The target is an ABM domain-containing protein from unclassified Chloroflexota.

Target sequence: MGENNMVVVQNRITAPASMAERIEHGFGQHSNLNEQPGFVSFKLLKATQAPGVAEDEVLYIASTEWESMEAYEAWRSGDAFARAHSGGQGPMRATLEIFEVKVTR

Starting nanobody, numbered sequentially along the chain: QVQLVESGGGLVQAGGSLRLSCAASGRTLNNYIIGWFRQAPGKEREIVGAITWSSGRTYYADSVRGRVTISRDYAQNTVYLQMNSLKPEDTAVYYCAALNPNLYGFHESPDLYDYWGQGTQVTVSS

Every structure and binding change here is a computed prediction, not an experimental observation.

## Design 1

The starting nanobody, our first template, receives p.Trp53Phe in CDR2 and p.Pro101Leu in CDR3. Trp53 has no steady contact, while Pro101's backbone hydrogen-bonds to target Arg76. How does the variant's predicted binding compare with the template's?

Result: It is about the same, so the template stays. Neither new residue holds a contact, and binder Arg27 now meets target Gln89. The lost hydrogen bond seems dispensable.

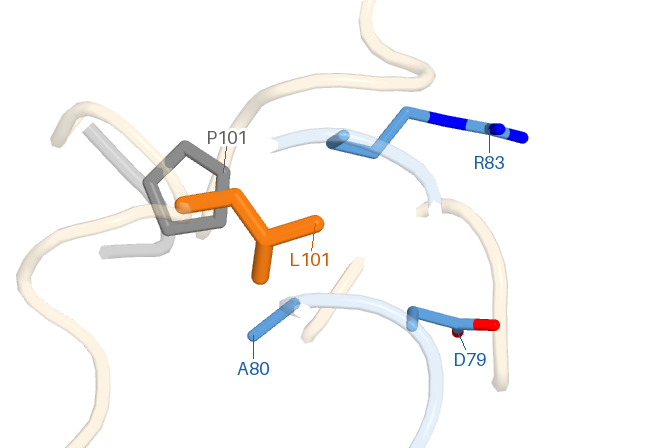
The p.Pro101Leu swap near target Asp79, Ala80 and Arg83, with the old side chain gray, the new one orange and target residues blue. In every panel, a dashed line is a polar contact in that particular model; the text goes by what most predictions agree on, which may be fewer bonds.

## Design 2

In CDR3, Phe106 packs against target Phe27, Leu33 and Phe42, and Asp111 hydrogen-bonds to target Arg22 and His25. Is the binder predicted to be worse after p.Phe106Leu and p.Asp111Glu?

Result: Yes, far worse, with no reliable pose. Leucine may underfill the hydrophobic pocket, or the longer glutamate may misplace its charge.

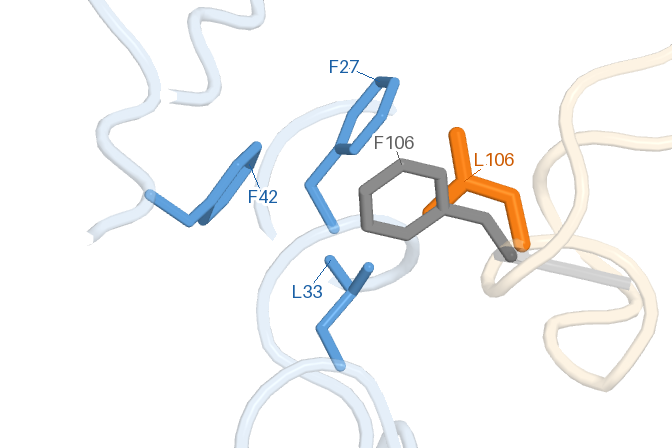
The p.Phe106Leu swap, overlaid on the template's pose, with target Phe27, Leu33 and Phe42.

## Design 3

Also in CDR3, Asn100 grazes target Gly87, Gly88 and Ala94, and Asp114 rests on target Gly90. Do p.Asn100Asp and p.Asp114Ala reduce predicted affinity?

Result: No, they leave it about level and are not kept. Asp100 packs against target Gly87 and hydrogen-bonds to the Ala94 backbone, while Ala114 meets target Pro91. New contacts evidently need not bring a net gain.

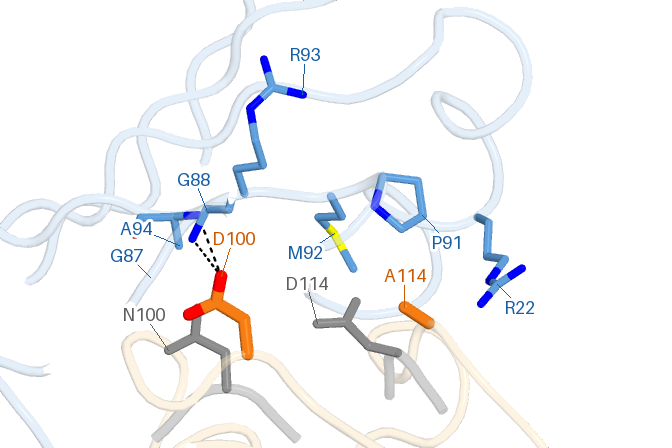
The p.Asn100Asp and p.Asp114Ala swaps with target Gly87, Gly90's neighbor Pro91, and Ala94.

## Design 4

Take p.Phe106Trp, in the pocket of target Phe27, Leu33 and Phe42, and p.Asp114Leu, beside target Gly90. If built, would this variant be expected to beat the template?

Result: Most likely, yes, and it becomes the template. Trp106 keeps the pocket contacts and adds target Thr64 and Trp75, while Leu114 lies on target Pro91 and Met92. Fuller hydrophobic burial probably helps, though the credit cannot be divided.

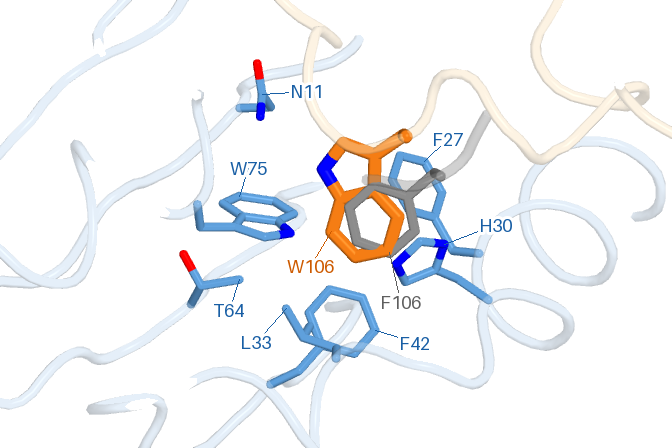
The p.Phe106Trp swap among target Phe27, Leu33, Phe42, Thr64 and Trp75.

## Design 5

Binder Arg57, in CDR2, hydrogen-bonds to the backbone of target Ser77. Leu103, in CDR3, packs against target Asn11, Ile13 and Ala94. Are p.Arg57Lys and p.Leu103Asp deleterious to predicted binding?

Result: Yes, severely, and no convincing pose emerges. Lysine preserves the positive charge, so the likelier cause is aspartate, which would bury a charge against a largely nonpolar strand surface.

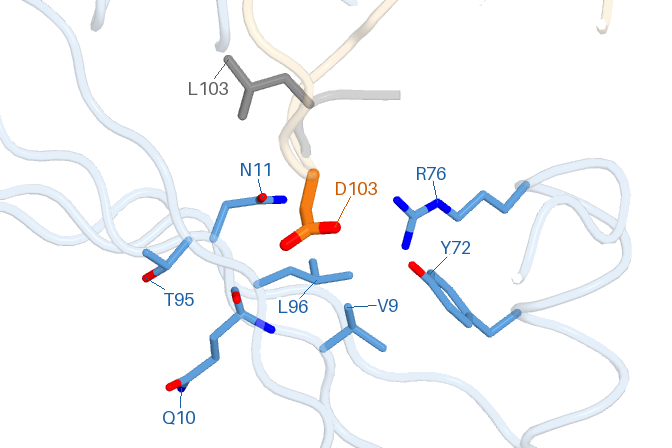
The p.Leu103Asp swap, overlaid on the template's pose, near target Val9, Asn11 and Leu96.

## Design 6

Suppose we introduce p.Pro101Met alone, where the proline only brushes target Arg76. What happens to predicted binding?

Result: It stays put, as does the template. Met101 reaches target Phe81 without evident benefit. Having accepted leucine too, this position seems tolerant of hydrophobic replacements.

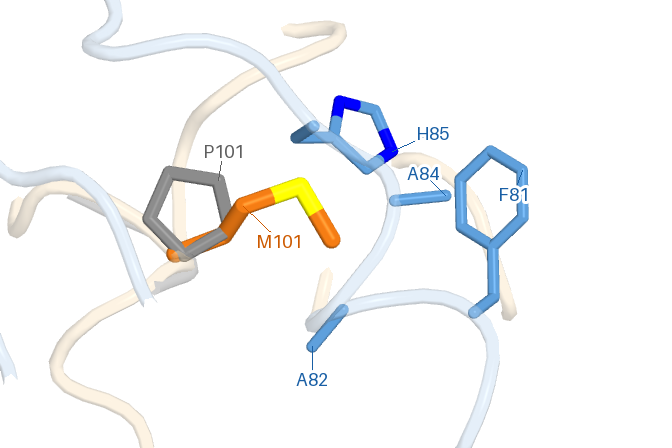
The p.Pro101Met swap near target Phe81, Ala84 and His85.

## Design 7

Ser55, in CDR2, grazes target Asp79. Asn102, in CDR3, hydrogen-bonds to the backbone of target Ala94 and packs against Leu96. With p.Ser55Ile and p.Asn102Tyr, how does predicted binding compare with the template's?

Result: It is far weaker, and the complex cannot be modelled confidently. A bulky ring may fit poorly where the small amide meets the target's strand, although Ile55 could contribute.

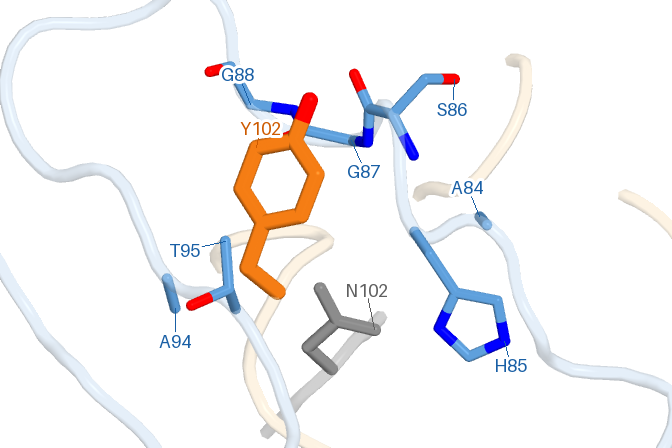
The p.Asn102Tyr swap, overlaid on the template's pose, near target His85, Gly87 and Ala94.

## Design 8

Ser54, in CDR2, has no lasting contact, and Leu114 lies on target Pro91 and Met92. Is the binder predicted to be worse after p.Ser54Thr and p.Leu114Ile?

Result: No, it is about the same, and the template stands. Thr54 stays out of contact and Ile114 touches the same residues, so this patch apparently accepts either branching pattern.

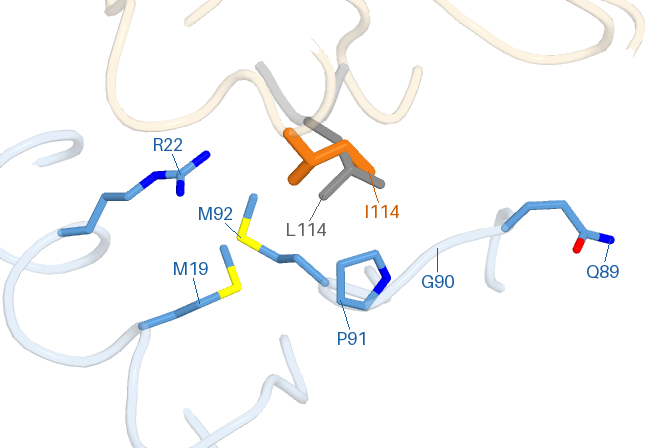
The p.Leu114Ile swap near target Met19, Pro91 and Met92.

## Design 9

Asn100 skims target Gly87, Gly88 and Met92 through Ala94. Ser109, in CDR3, hydrogen-bonds to the backbone of target Gly26. Do p.Asn100Asp and p.Ser109Ala reduce predicted affinity?

Result: No, they raise it, and both enter the template. Asp100 hydrogen-bonds to the target backbone at Gly88 and Ala94, Ala109 packs against target Gln29, and binder Asn102 gains a bond to the backbone of target His85. The carboxylate may pin the target's loop, but it brought no net gain in design 3, so Ala109 or the surrounding sequence may matter too.

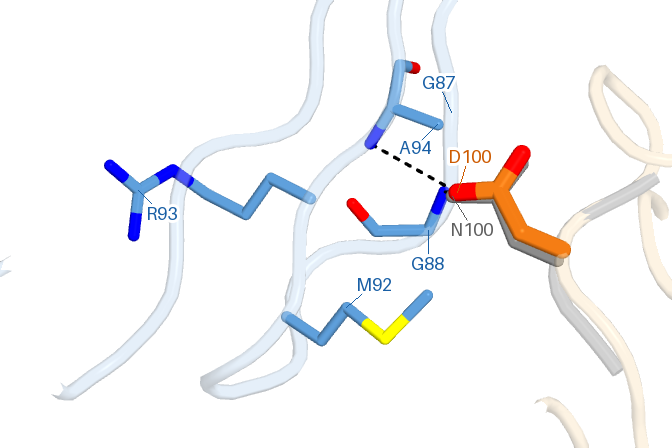
The p.Asn100Asp swap with target Gly87, Gly88 and Ala94.

## Design 10

Asn102 now hydrogen-bonds to target Asn11, His85 and Ala94, and Trp106 packs against target Phe27, Leu33, Phe42 and Trp75. Would a variant with p.Asn102Gln and p.Trp106Val be expected to beat the template?

Result: Probably not; it falls short. The pose shifts, taking Gln102 to target Val9, Ala62, Thr64 and Trp75, and Val106 to target Ile23, Phe27 and Met92. Binder Asp100 loses its hydrogen bonds. Valine is plausibly too small to anchor the loop, and glutamine too long for the original site.

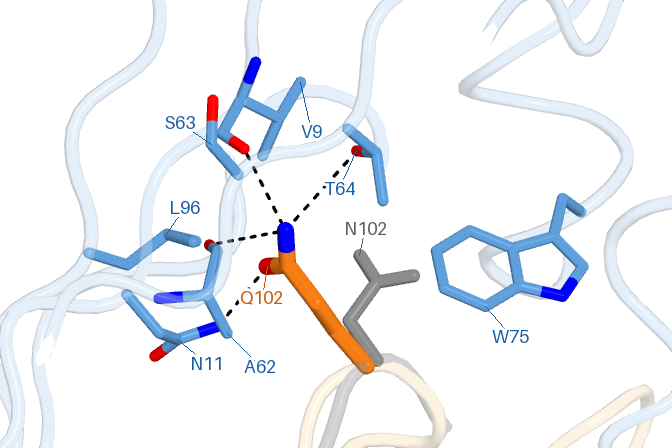
The p.Asn102Gln swap, with the old binder overlaid on the new pose, near target Val9, Ala62, Thr64 and Trp75.

## Design 11

Next come p.Asn102Met, at the residue bonded to target Asn11, His85 and Ala94, and p.Pro110Ser, at a CDR3 proline resting on target Gln29. Are they deleterious to predicted binding?

Result: Yes, strongly, leaving no trustworthy pose. Methionine cannot reproduce the amide's hydrogen bonds, and serine may loosen a loop that proline stiffens. Either could be responsible.

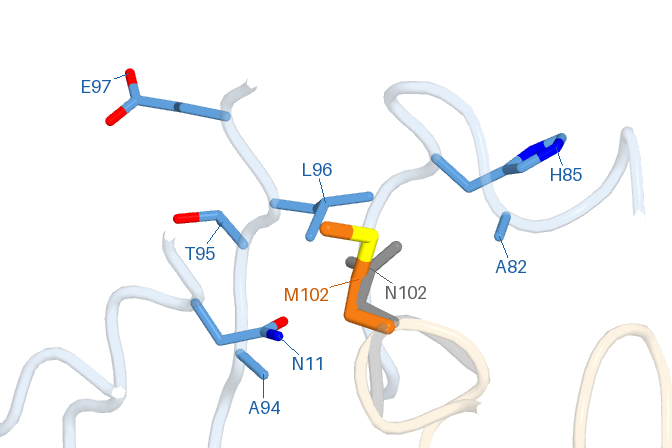
The p.Asn102Met swap, overlaid on the template's pose, near target Asn11, His85, Ala94 and Leu96.

## Design 12

Suppose we combine p.Arg27Leu, at a CDR1 residue grazing target Gln89, with p.Asn102Tyr, again replacing the partner of target Asn11, His85 and Ala94. What happens to predicted binding?

Result: It decreases. Leu27 makes no steady contact, and Tyr102 packs against target Arg83 and Ala94 through Leu96 without hydrogen bonding. Every design replacing Asn102 has lost ground, suggesting that its compact amide matters, though each carried a second swap.

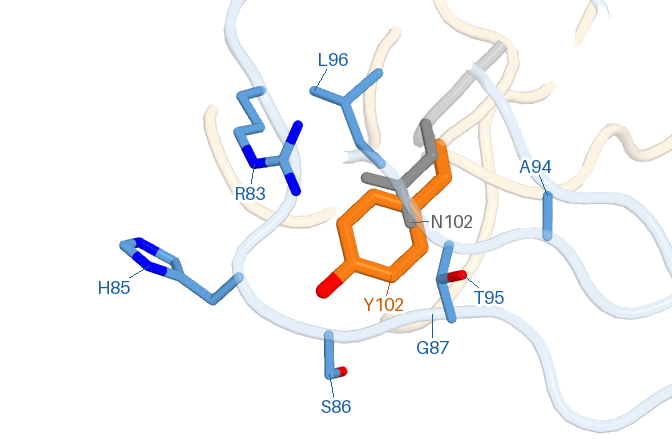
The p.Asn102Tyr swap with target Arg83, Ala94, Thr95 and Leu96.

## Design 13

Asp100 bonds to the target backbone at Gly88 and Ala94, while Tyr104, in CDR3, packs against and hydrogen-bonds to target Arg76. How does predicted binding with p.Asp100Ser and p.Tyr104Trp compare with the template's?

Result: It is weaker. Trp104 still engages target Arg76, but Ser100 only brushes target Ala94, and binder Asn102 loses its bond to target Asn11. Serine is probably too short to bridge the loop and strand.

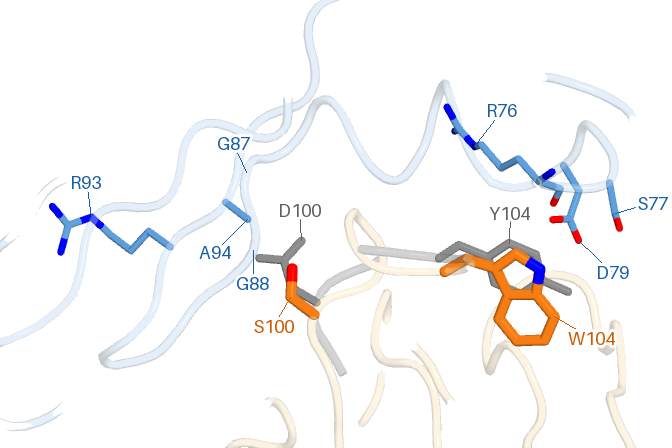
The p.Tyr104Trp and p.Asp100Ser swaps near target Arg76, Gly88 and Ala94.

## Design 14

Tyr113, in CDR3, hydrogen-bonds to target Arg22 through its own backbone. Is the binder predicted to be worse after p.Tyr113Trp?

Result: Yes, much worse, with no dependable pose. The contacts do not explain this, since tryptophan offers the same backbone. Perhaps the larger ring disturbs the loop's fold.

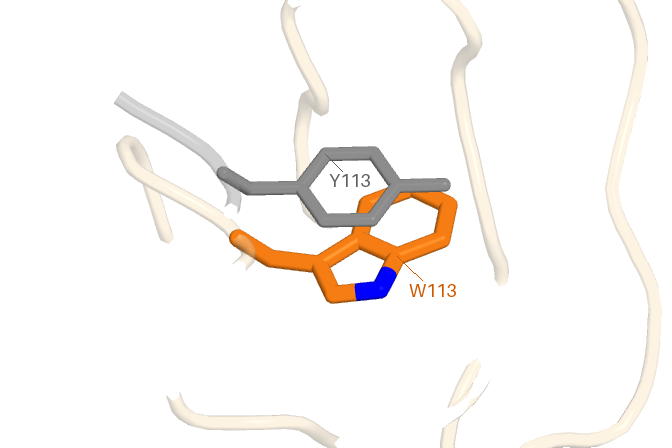
The p.Tyr113Trp swap, with no target residue close enough to draw.

## Design 15

Arg57 bonds to the backbone of target Ser77 and touches Asp79. Leu114 now lies on target Met19, Gly90 and Pro91. Do p.Arg57Asn and p.Leu114Tyr reduce predicted affinity?

Result: No, they raise it, giving a new template. Asn57 hydrogen-bonds to target Asp79, and Tyr114 spreads across target Pro16, Met19, Pro91 and Met92. A flat ring should suit these prolines and methionines, though either swap could supply the gain.

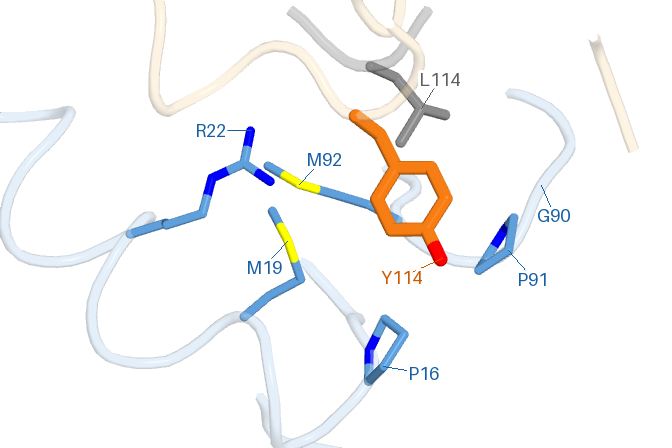
The p.Leu114Tyr swap among target Pro16, Met19, Pro91 and Met92.

## Design 16

Asp100 holds the target backbone at Gly88 and Ala94, and Tyr104 packs against target Arg76 and Asp79. Would a variant with p.Asp100Gly and p.Tyr104Asp be expected to beat the template?

Result: Probably not; it falls far short. Asp104 forms salt bridges with target Arg76 and Arg83, but the pose shifts, Gly100 only grazes target Met92, and binder Asn57 and Asn102 lose hydrogen bonds. The new charge pairs apparently cannot repay the lost anchoring.

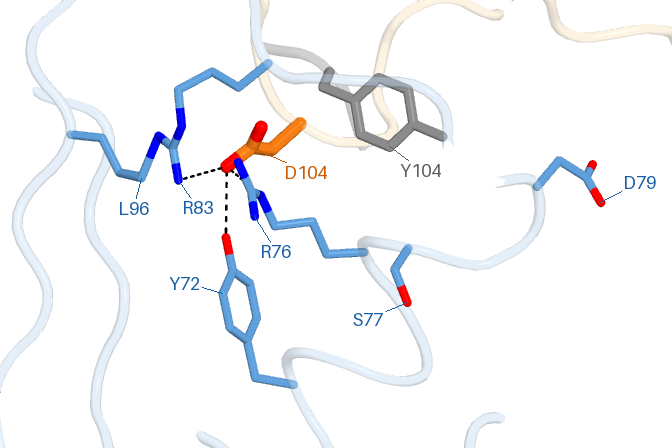
The p.Tyr104Asp swap with target Tyr72, Arg76 and Arg83.

## Design 17

Leu112, in CDR3, sits among target Ile23, Gly26, Phe27 and Met92. Is p.Leu112Met deleterious to predicted binding?

Result: Yes, greatly. Met112 retains only target Gly26 and Phe27, and binder Gly105 and Trp106 lose touch with target His30. This lone swap suggests that the site needs leucine's branched shape as well as its hydrophobicity.

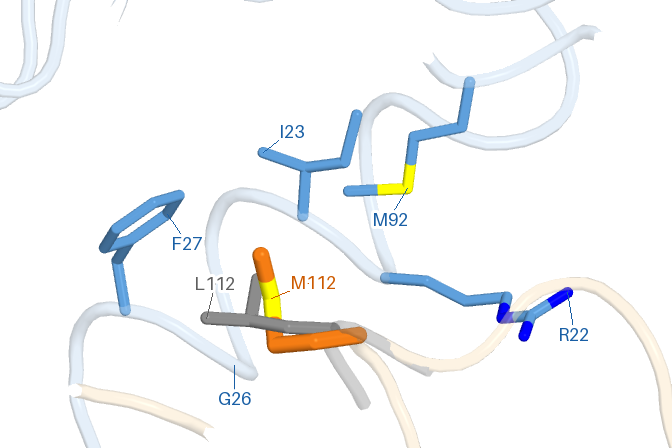
The p.Leu112Met swap near target Ile23, Gly26, Phe27 and Met92.

## Design 18

Suppose we introduce p.His107Leu, at a CDR3 residue with no steady target contact. What happens to predicted binding?

Result: It increases, and the swap is kept. Leu107 makes no steady contact either, but binder Tyr104 gains a hydrogen bond to target Tyr72 and packs against Leu96, while binder Gly105 loses its bond to target His30. The benefit is presumably indirect, through the loop's shape.

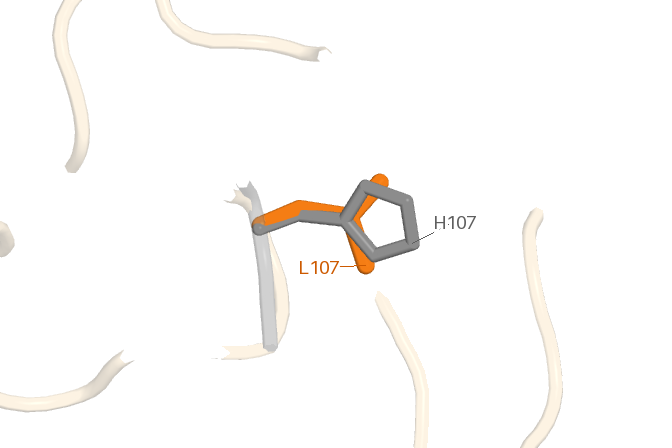
The p.His107Leu swap, with no target residue close enough to draw.

## What the predictions favor

Design 18 is the best overall, with a confidently modelled interface and far better predicted binding than the start. It carries p.Arg57Asn, p.Asn100Asp, p.Phe106Trp, p.His107Leu, p.Ser109Ala and p.Asp114Tyr.

Final sequence: QVQLVESGGGLVQAGGSLRLSCAASGRTLNNYIIGWFRQAPGKEREIVGAITWSSGNTYYADSVRGRVTISRDYAQNTVYLQMNSLKPEDTAVYYCAALDPNLYGWLEAPDLYYYWGQGTQVTVSS

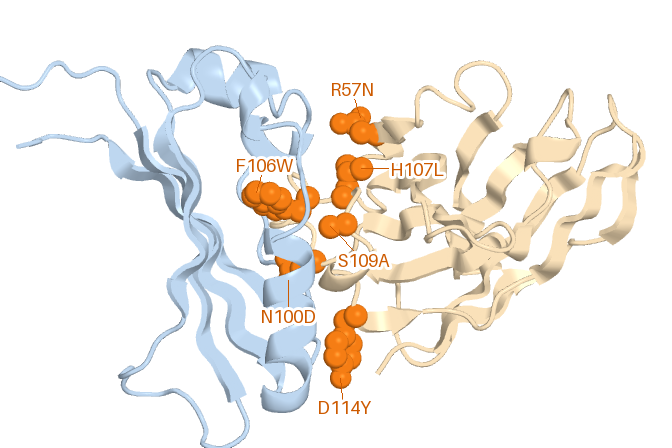
The final complex, with the target pale blue, the binder pale orange and side chains that differ from the start as orange spheres.

CDR3 carries this interface. The predictions favor a large aromatic at binder position 106 for the target's Phe27, Leu33 and Phe42 pocket, leucine at 112 against target Ile23 and Met92, and tyrosine at 114 over target Met19 and Pro91. Leu103 covers target Ile13 and Ala94, and Tyr104 engages target Tyr72 and Arg76.

They also favor short polar side chains: binder Asp100 and Asn102 for the exposed target backbone at His85, Gly88 and Ala94, and Asp111 for target Arg22 and His25. Away from direct contact, leucine is preferred to histidine at 107.

The clearest swaps to avoid are methionine at 112 and tryptophan at 113. Paired swaps also argue, less certainly, against shrinking 100 or 106, replacing Asn102, or placing aspartate at 103 or 104.